The target is ribosome hibernation promoting factor from Planctomycetota.

Target sequence: MPMETSSVQINISARHGHLSTGTQEKISDKVESIRRLFDRITAIQVVVDLEHRDEPSVEIKILAEHHDEFVATVKAENVLTALDGVIDKVEAQVRKFKERLKDHKATGHKHLEAPLPEIAEDEAE

Starting minibinder sequence: SEEERREAKKKDDLSTLALNAEELVEWLQESTDIEQKKRLINNLKRAVEKFKEKHKVDDKESIELIKAINRDIKYFERLVKELEAQ

Computed backbone of the complex, before any changes:
Amino acid sequence: MPMETSSVQINISARHGHLSTGTQEKISDKVESIRRLFDRITAIQVVVDLEHRDEPSVEIKILAEHHDEFVATVKAENVLTALDGVIDKVEAQVRKFKERLKDHKATGHKHLEAPLPEIAEDEAE
Amino acid sequence: SEEERREAKKKDDLSTLALNAEELVEWLQESTDIEQKKRLINNLKRAVEKFKEKHKVDDKESIELIKAINRDIKYFERLVKELEAQ
């Protein structure tokens, strides 16, 4: 379901420094694609750590209904490069989770191929 | 069109380069660690190099921005050299 009944909260913060308004807008624009990956996403949290300004660290946490958070962190030579890397990592996690979720739901029938009708899982119902 | 997409991406990447350069220059001015200044200068050079690898530098805006960044690089390289001599 691509349509949402609740808004996705996007929070961008920095530690040990500050981000210009222009950089914050770029970050917001780039993370918008994550919102569309999974309709149960409720929040996207971006934390930029500038303690080592020559190698900033960007962390993204994605909160979703009925799931623990998705988290990744990347360091790079500048914030926007690190952001691209961390987005790739969390997108991969979300896609992997969605594929696992679809496999369990989409096979509502329990017949895989049969070691002939002794399938204990089906009979336990 | 594909040409229009390339032009839009170049404009966006130029905006990104400008933001990165402004931030790096601010950090270069604030940093008191000579080795960190050297790494920040290298990061600024790499940002320019990455833009040049992706795009032709044939329009006024790109040329003027890169010229200004190269001027800043030279200034900070000289500053680091002077600080190391102390």

All structures here are computed, and every effect on binding is a prediction drawn from them, not a measurement.

### Candidate 1: T16Q/W27D

The paired substitution T16Q/W27D, in the binder's first helix, is predicted to be tolerated, ranking level with the starting design. Gln16 keeps threonine's contact with target Leu80 and adds hydrogen bonds to target Lys30 and Asp84. Trp27 lies against target Leu50 and Arg53, whereas Asp27 gives up Leu50 and forms a salt bridge with Arg53. Binder Glu23 also gains a hydrogen bond to target Ser20. Gains may offset losses, and neither substitution is kept.

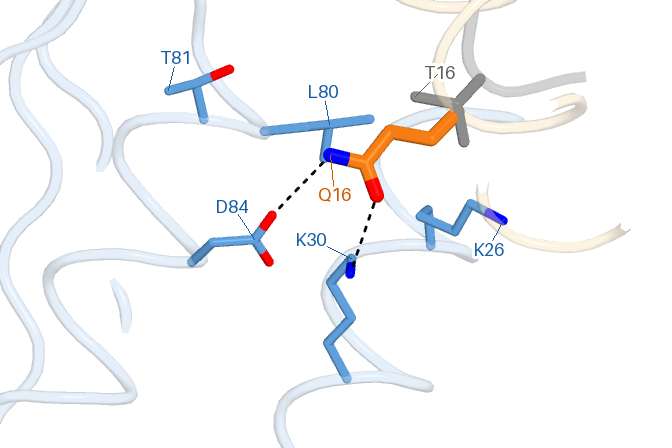
T16Q near target Lys26, Lys30, Leu80 and Asp84, with the old side chain gray, the new one orange and target residues blue. Throughout, dashed lines are the polar contacts of just the one model drawn; the text follows the consensus of the predictions, so the two can differ.

### Candidate 2: L19V/L40G

L19V/L40G ranks far lower than the starting design. Binder Leu19, in the first helix, originally rests on target Gly22 and Lys26, and binder Leu40, in the second, on target Asp54. With both shortened, the binder cannot be placed reliably. Lost packing or a helix loosened by glycine could be responsible, but the two effects cannot be separated.

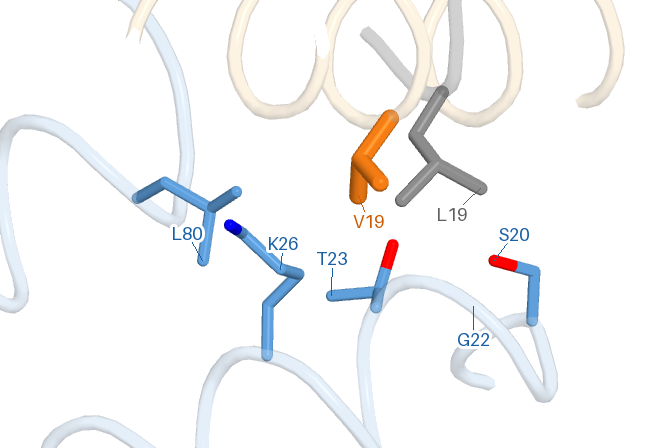
L19V beside target Gly22, Thr23, Lys26 and Leu80.

### Candidate 3: W27E

W27E is predicted to be severely damaging. The ring that covers target Leu50 and Arg53 is gone, and no dependable bound arrangement emerges. An acid near Arg53 is apparently not enough to replace it. The earlier Asp27 may have been offset by Gln16, or may simply fit differently from glutamate.

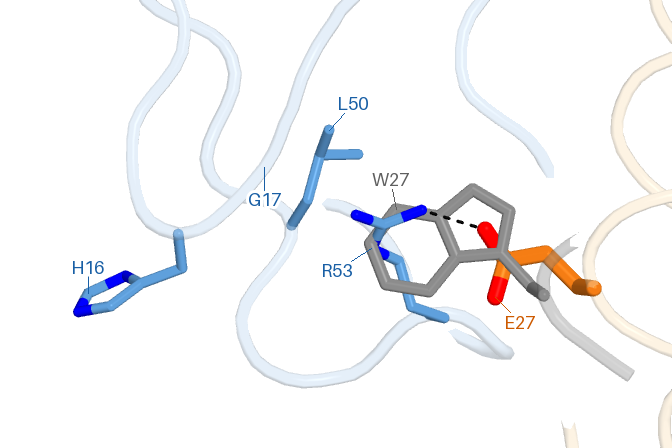
W27E with target His16, Gly17, Leu50 and Arg53.

### Candidate 4: T16D

With T16D, the binder ranks far higher than the starting design. Thr16 only leans on target Leu80; Asp16 preserves that contact and forms salt bridges with target Lys26 and Lys30. Its carboxylate also sits near the like charge of target Asp84, but attraction to the lysines appears to outweigh the repulsion. This becomes the best design so far.

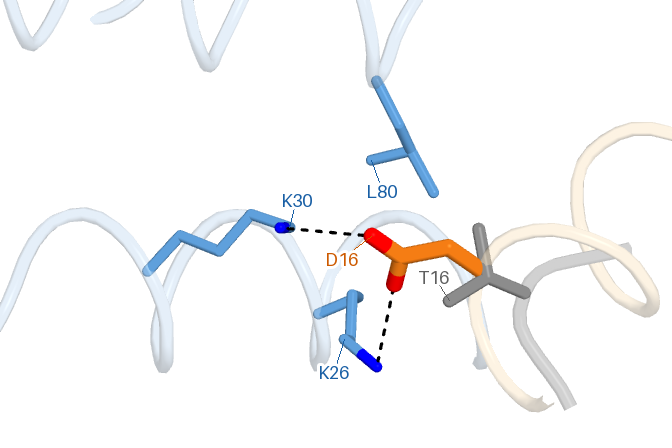
T16D among target Lys26, Lys30 and Leu80.

### Candidate 5: Q29K

Adding Q29K leaves the ranking essentially unchanged. Neither glutamine nor lysine makes a lasting contact with the target from this first-helix position, so the new positive charge has no evident partner across the interface. Gln29 stays.

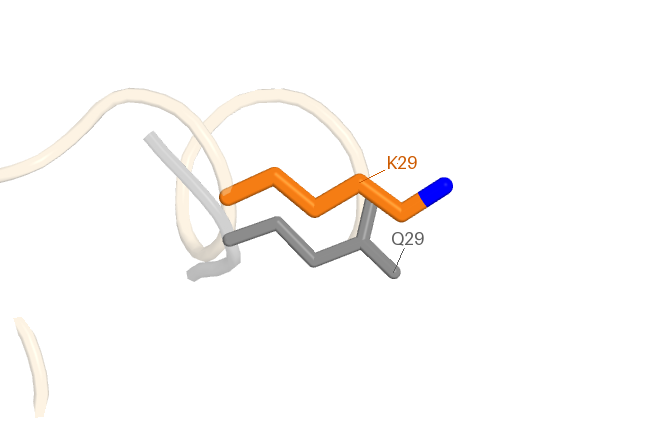
Q29K, with no target residue near enough to be shown.

### Candidate 6: R39Y

R39Y, in the second helix, ranks far below the best design so far. Arg39 both lies against target Asp54 and forms a salt bridge with it. Tyrosine maintains the packing but has no positive charge to offer, and binder Glu23 loses its packing against target Thr23. The missing ion pair is a likely cause of the drop.

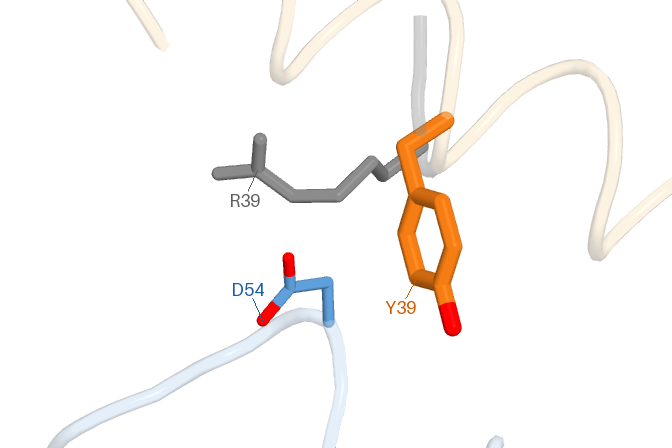
R39Y next to target Asp54.

### Candidate 7: R39I

At the same position, R39I is predicted to be damaging. Isoleucine also touches target Asp54 without a salt bridge, and new packing between binder Arg46 and target Glu77 does not make up the difference. Since an aromatic and an aliphatic replacement both keep contact yet rank lower, arginine's charge seems to be what matters.

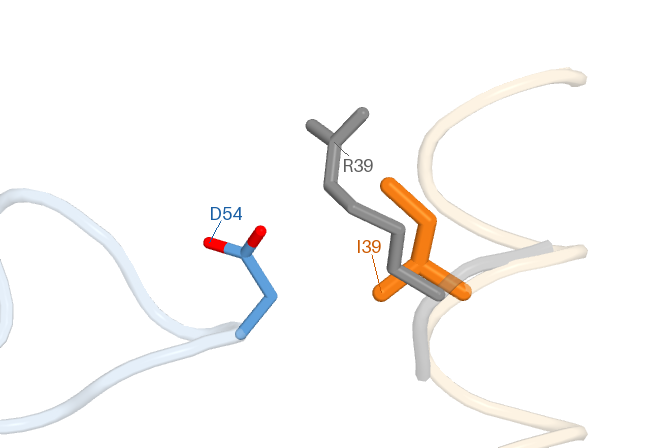
R39I next to target Asp54.

### Candidate 8: L28A

L28A is predicted to be advantageous. Neither leucine nor alanine engages the target consistently from this first-helix position. Binder Arg46 gains packing against target Glu77, but that also happens with R39I, so the contacts do not fully explain the result. A smaller side chain might let the helices settle differently. Ala28 joins Asp16 in the best design so far.

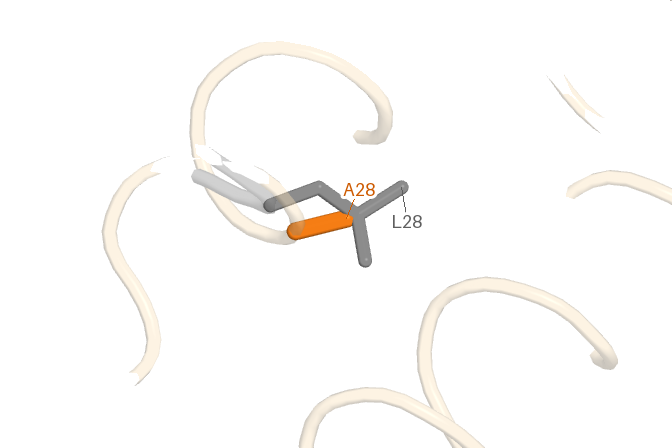
L28A, with no target residue within drawing distance.

### Candidate 9: L19D/Q36Y

Together, L19D/Q36Y rank far lower than the best design so far. Binder Leu19 packs against target Gly22, Lys26 and Leu80; Asp19 trades all of this for a salt bridge to Lys26, while binder Asp12 loses its own bridge to that lysine.

In the second helix, Gln36 hydrogen-bonds to target Asp54, whereas Tyr36 bonds to the backbone of target Arg53 and lies against both residues. Binder Glu23 gains a hydrogen bond to the backbone of target Ser20, and binder Leu40 reaches Arg53. These additions do not rescue the pair, and this candidate alone cannot show which substitution is costly.

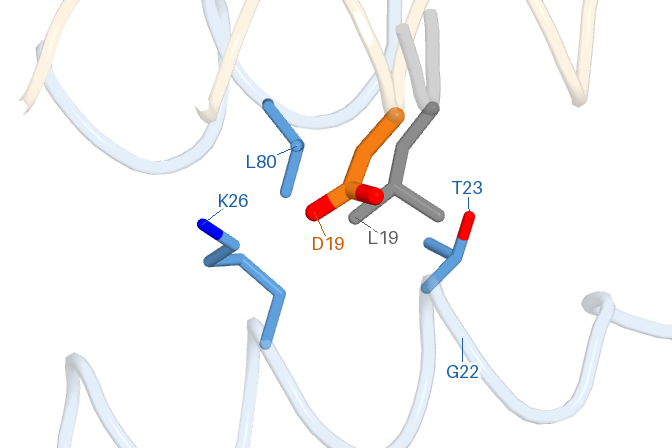
L19D facing target Gly22, Thr23, Lys26 and Leu80.

### Candidate 10: E23N

The first-helix substitution E23N is predicted to be tolerated. Asparagine retains glutamate's hydrogen bond to target Thr23 but not its packing there, and binder Asn20 gains a hydrogen bond to the backbone of target Leu80. A negative charge thus seems dispensable at position 23. With no clear benefit from the change, Glu23 remains.

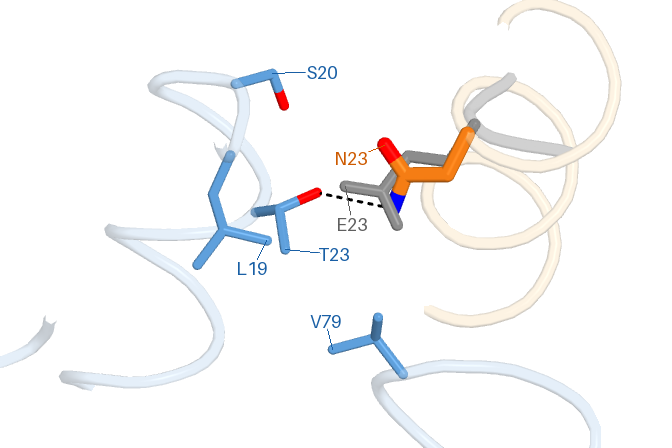
E23N near target Leu19, Ser20, Thr23 and Val79.

### Candidate 11: L79N

L79N ranks about the same as the best design so far and is not carried forward. The position lies in the binder's third helix, where neither side chain holds a contact with the target. That probably explains why exchanging a hydrophobic group for an amide matters so little.

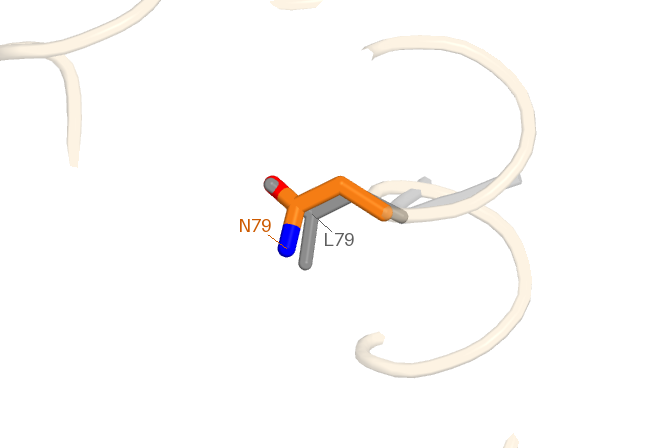
L79N, with no target residue close enough to appear.

### Candidate 12: L19Y

The design bearing L19Y ranks lower. Where leucine spans target Gly22, Lys26 and Leu80, tyrosine meets only Gly22. The larger residue therefore gives less packing, perhaps because a flat, rigid ring cannot follow the surface that the branched leucine fits.

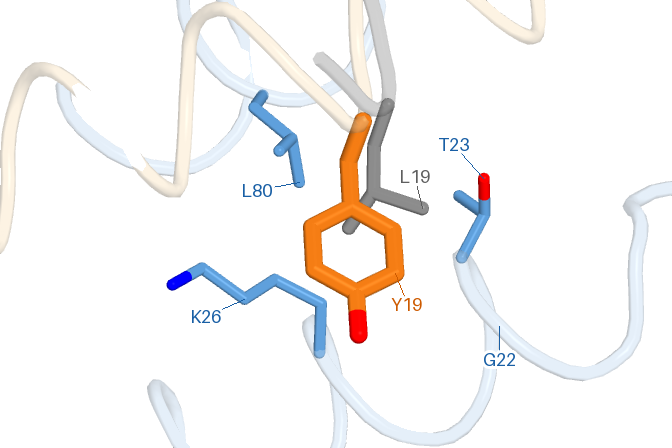
L19Y beside target Gly22, Thr23, Lys26 and Leu80.

### Candidate 13: L19D/K50D

The combination L19D/K50D is predicted to be strongly damaging. Asp19 again replaces leucine's packing with a salt bridge to target Lys26, and binder Asp12 again loses its bridge. In the second helix, binder Lys50 pairs with target Glu77, whereas Asp50 shares that residue's charge and finds no stable partner on the target. Either change could contribute.

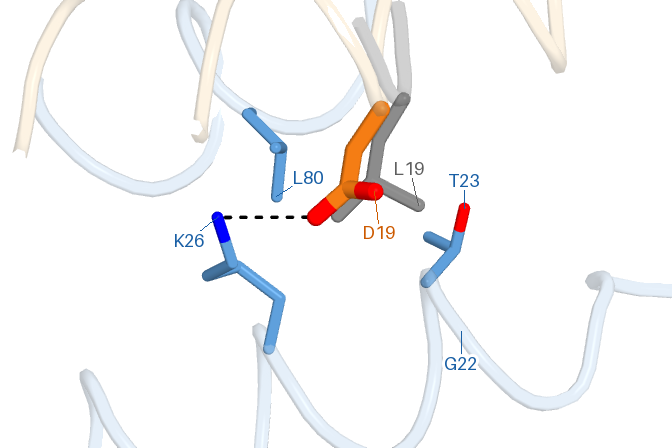
L19D with neighboring target residues Gly22, Thr23, Lys26 and Leu80.

### Candidate 14: L19D

On its own, L19D ranks far lower. It is thus sufficient for a large drop, and the separate effects of Q36Y and K50D remain unknown. Packing against target Gly22, Lys26 and Leu80 disappears, and the new salt bridge to Lys26 comes at the expense of the one from binder Asp12.

The contrast with position 16 is instructive. There, aspartate adds ion pairs while preserving packing; here, it appears only to relocate an ion pair while sacrificing a hydrophobic contact.

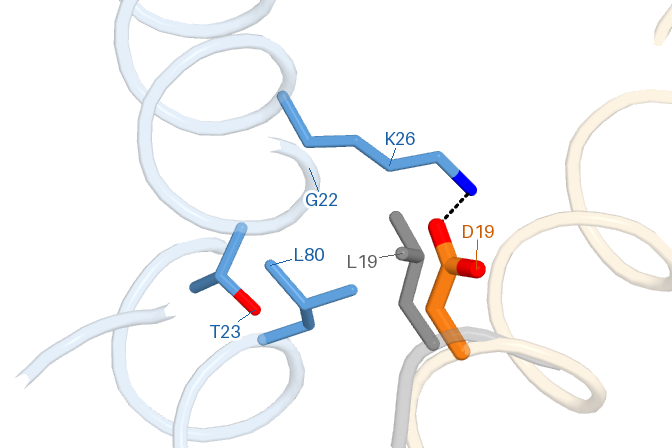
L19D shown with target Gly22, Thr23, Lys26 and Leu80.

### Candidate 15: L19A

L19A is predicted to be damaging. Alanine only grazes target Lys26 and Leu80 and no longer meets Gly22. Binder Asp12 loses its salt bridge to Lys26, although binder Glu23 gains a hydrogen bond to the backbone of target Ser20. Taken with tyrosine and aspartate, this suggests that the site needs leucine's size and shape as well as its nonpolar character.

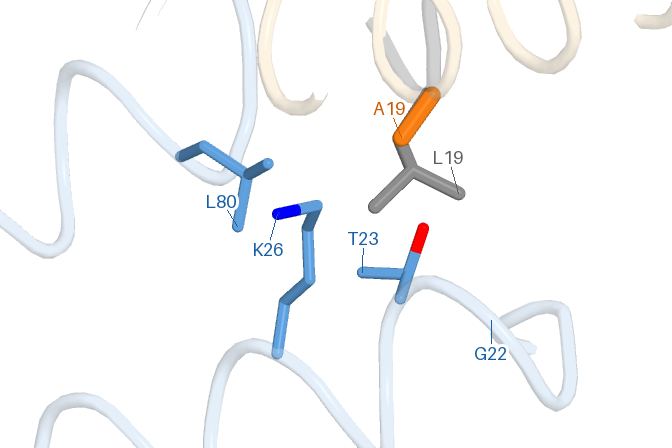
L19A opposite target Gly22, Thr23, Lys26 and Leu80.

### Candidate 16: W27I

W27I ranks much lower than the best design so far. Isoleucine still touches target Arg53 but loses tryptophan's contact with target Leu50, and binder Arg39 no longer packs against target Asp54. Hydrophobicity alone seems insufficient here, possibly because isoleucine lacks the reach and broad face of the ring.

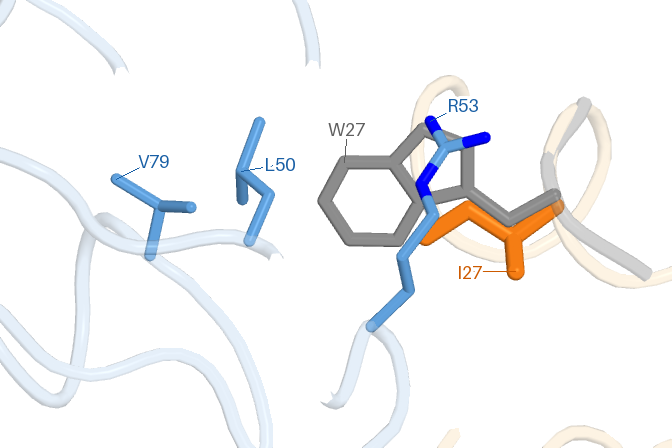
W27I near target Leu50, Arg53 and Val79.

### Candidate 17: R5K/N20T

The first-helix pair R5K/N20T is predicted to be advantageous and is carried into the best design so far. Binder position 5 has no persistent target contact as either arginine or lysine. Asn20 hydrogen-bonds to target Asn78 and lies against both it and target Leu80, while Thr20 keeps only the packing with Asn78. These reduced contacts do not explain the gain, and neither substitution can be credited alone.

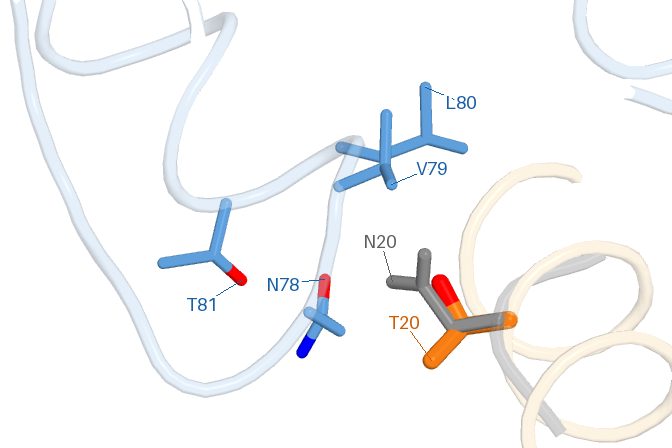
N20T alongside target Asn78, Val79, Leu80 and Thr81.

### Candidate 18: K11A/W27F

K11A/W27F makes no appreciable difference to the ranking and is not kept. Binder position 11, in the first helix, has no regular contact with the target before or after. Phe27 covers target Leu50 and Arg53 as tryptophan does, and binder Leu24 gains contact with target Asn78. A smaller aromatic ring seems able to serve, though it is seen only alongside Ala11.

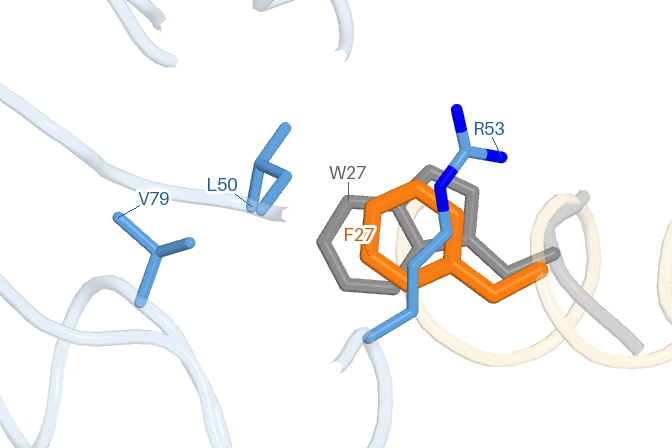
W27F near target Leu50, Arg53 and Val79.

### Candidate 19: R46H

In the second helix, R46H is predicted to be tolerated. Arg46 rests against target Glu77 and forms a salt bridge with it; histidine keeps the packing and supplies a hydrogen bond instead. That polar contact appears to be an adequate substitute but no improvement, so Arg46 stays.

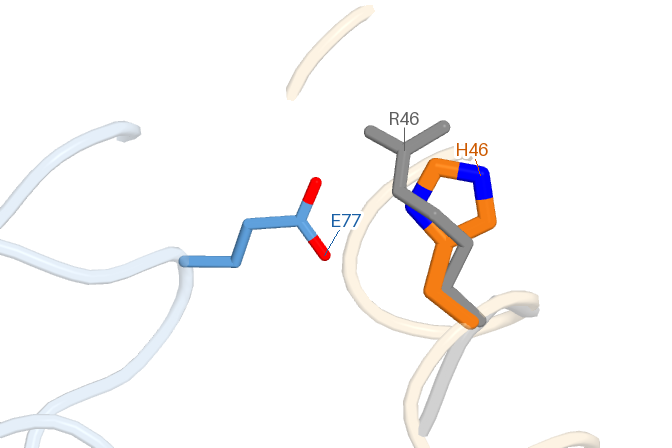
R46H next to target Glu77.

### The final design

The best design overall carries R5K/T16D/N20T/L28A. It ranks far higher than the starting design, and its interface is modeled with confidence.

Final sequence: SEEEKREAKKKDDLSDLALTAEELVEWAQESTDIEQKKRLINNLKRAVEKFKEKHKVDDKESIELIKAINRDIKYFERLVKELEAQ

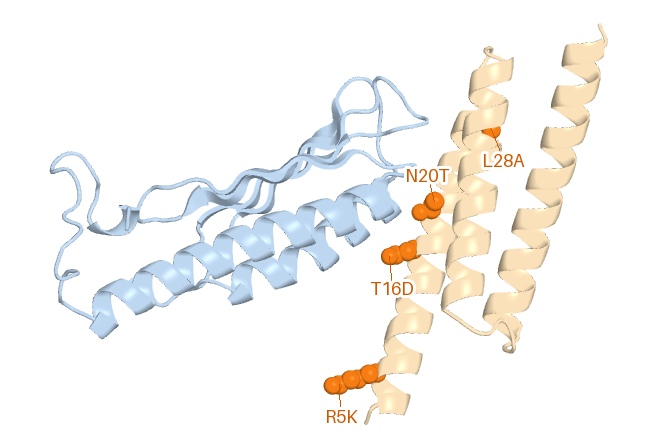
The final complex, with the target pale blue, the binder pale orange and side chains that differ from the start as orange spheres.

### What the target wants from a binder

Along the binder's first helix, the predictions favor acids beside well-fitted nonpolar residues. Asp12 and Asp16 pair with target Lys26 and Lys30, with Asp16 giving the largest predicted gain. Binder Leu19 fits against target Gly22, Lys26 and Leu80. An aromatic ring at position 27, tryptophan or probably phenylalanine, covers target Leu50 and Arg53, while binder Glu30 pairs with that arginine.

On the second helix, they favor partners for the target's acids: Arg39 for target Asp54, and arginine or histidine at position 46 for target Glu77. Binder Leu40 adds packing at Asp54, and binder Asn43, never varied, hydrogen-bonds to the backbones of both acids. Ala28 and the pair Lys5 and Thr20 are also favored in the binder, for reasons the contacts leave open.

The predictions argue against aspartate, alanine or tyrosine at position 19, tyrosine or isoleucine at 39, glutamate or isoleucine at 27, and shortening Leu19 and Leu40 together. A new salt bridge is most promising where it leaves the existing packing and ion pairs in place.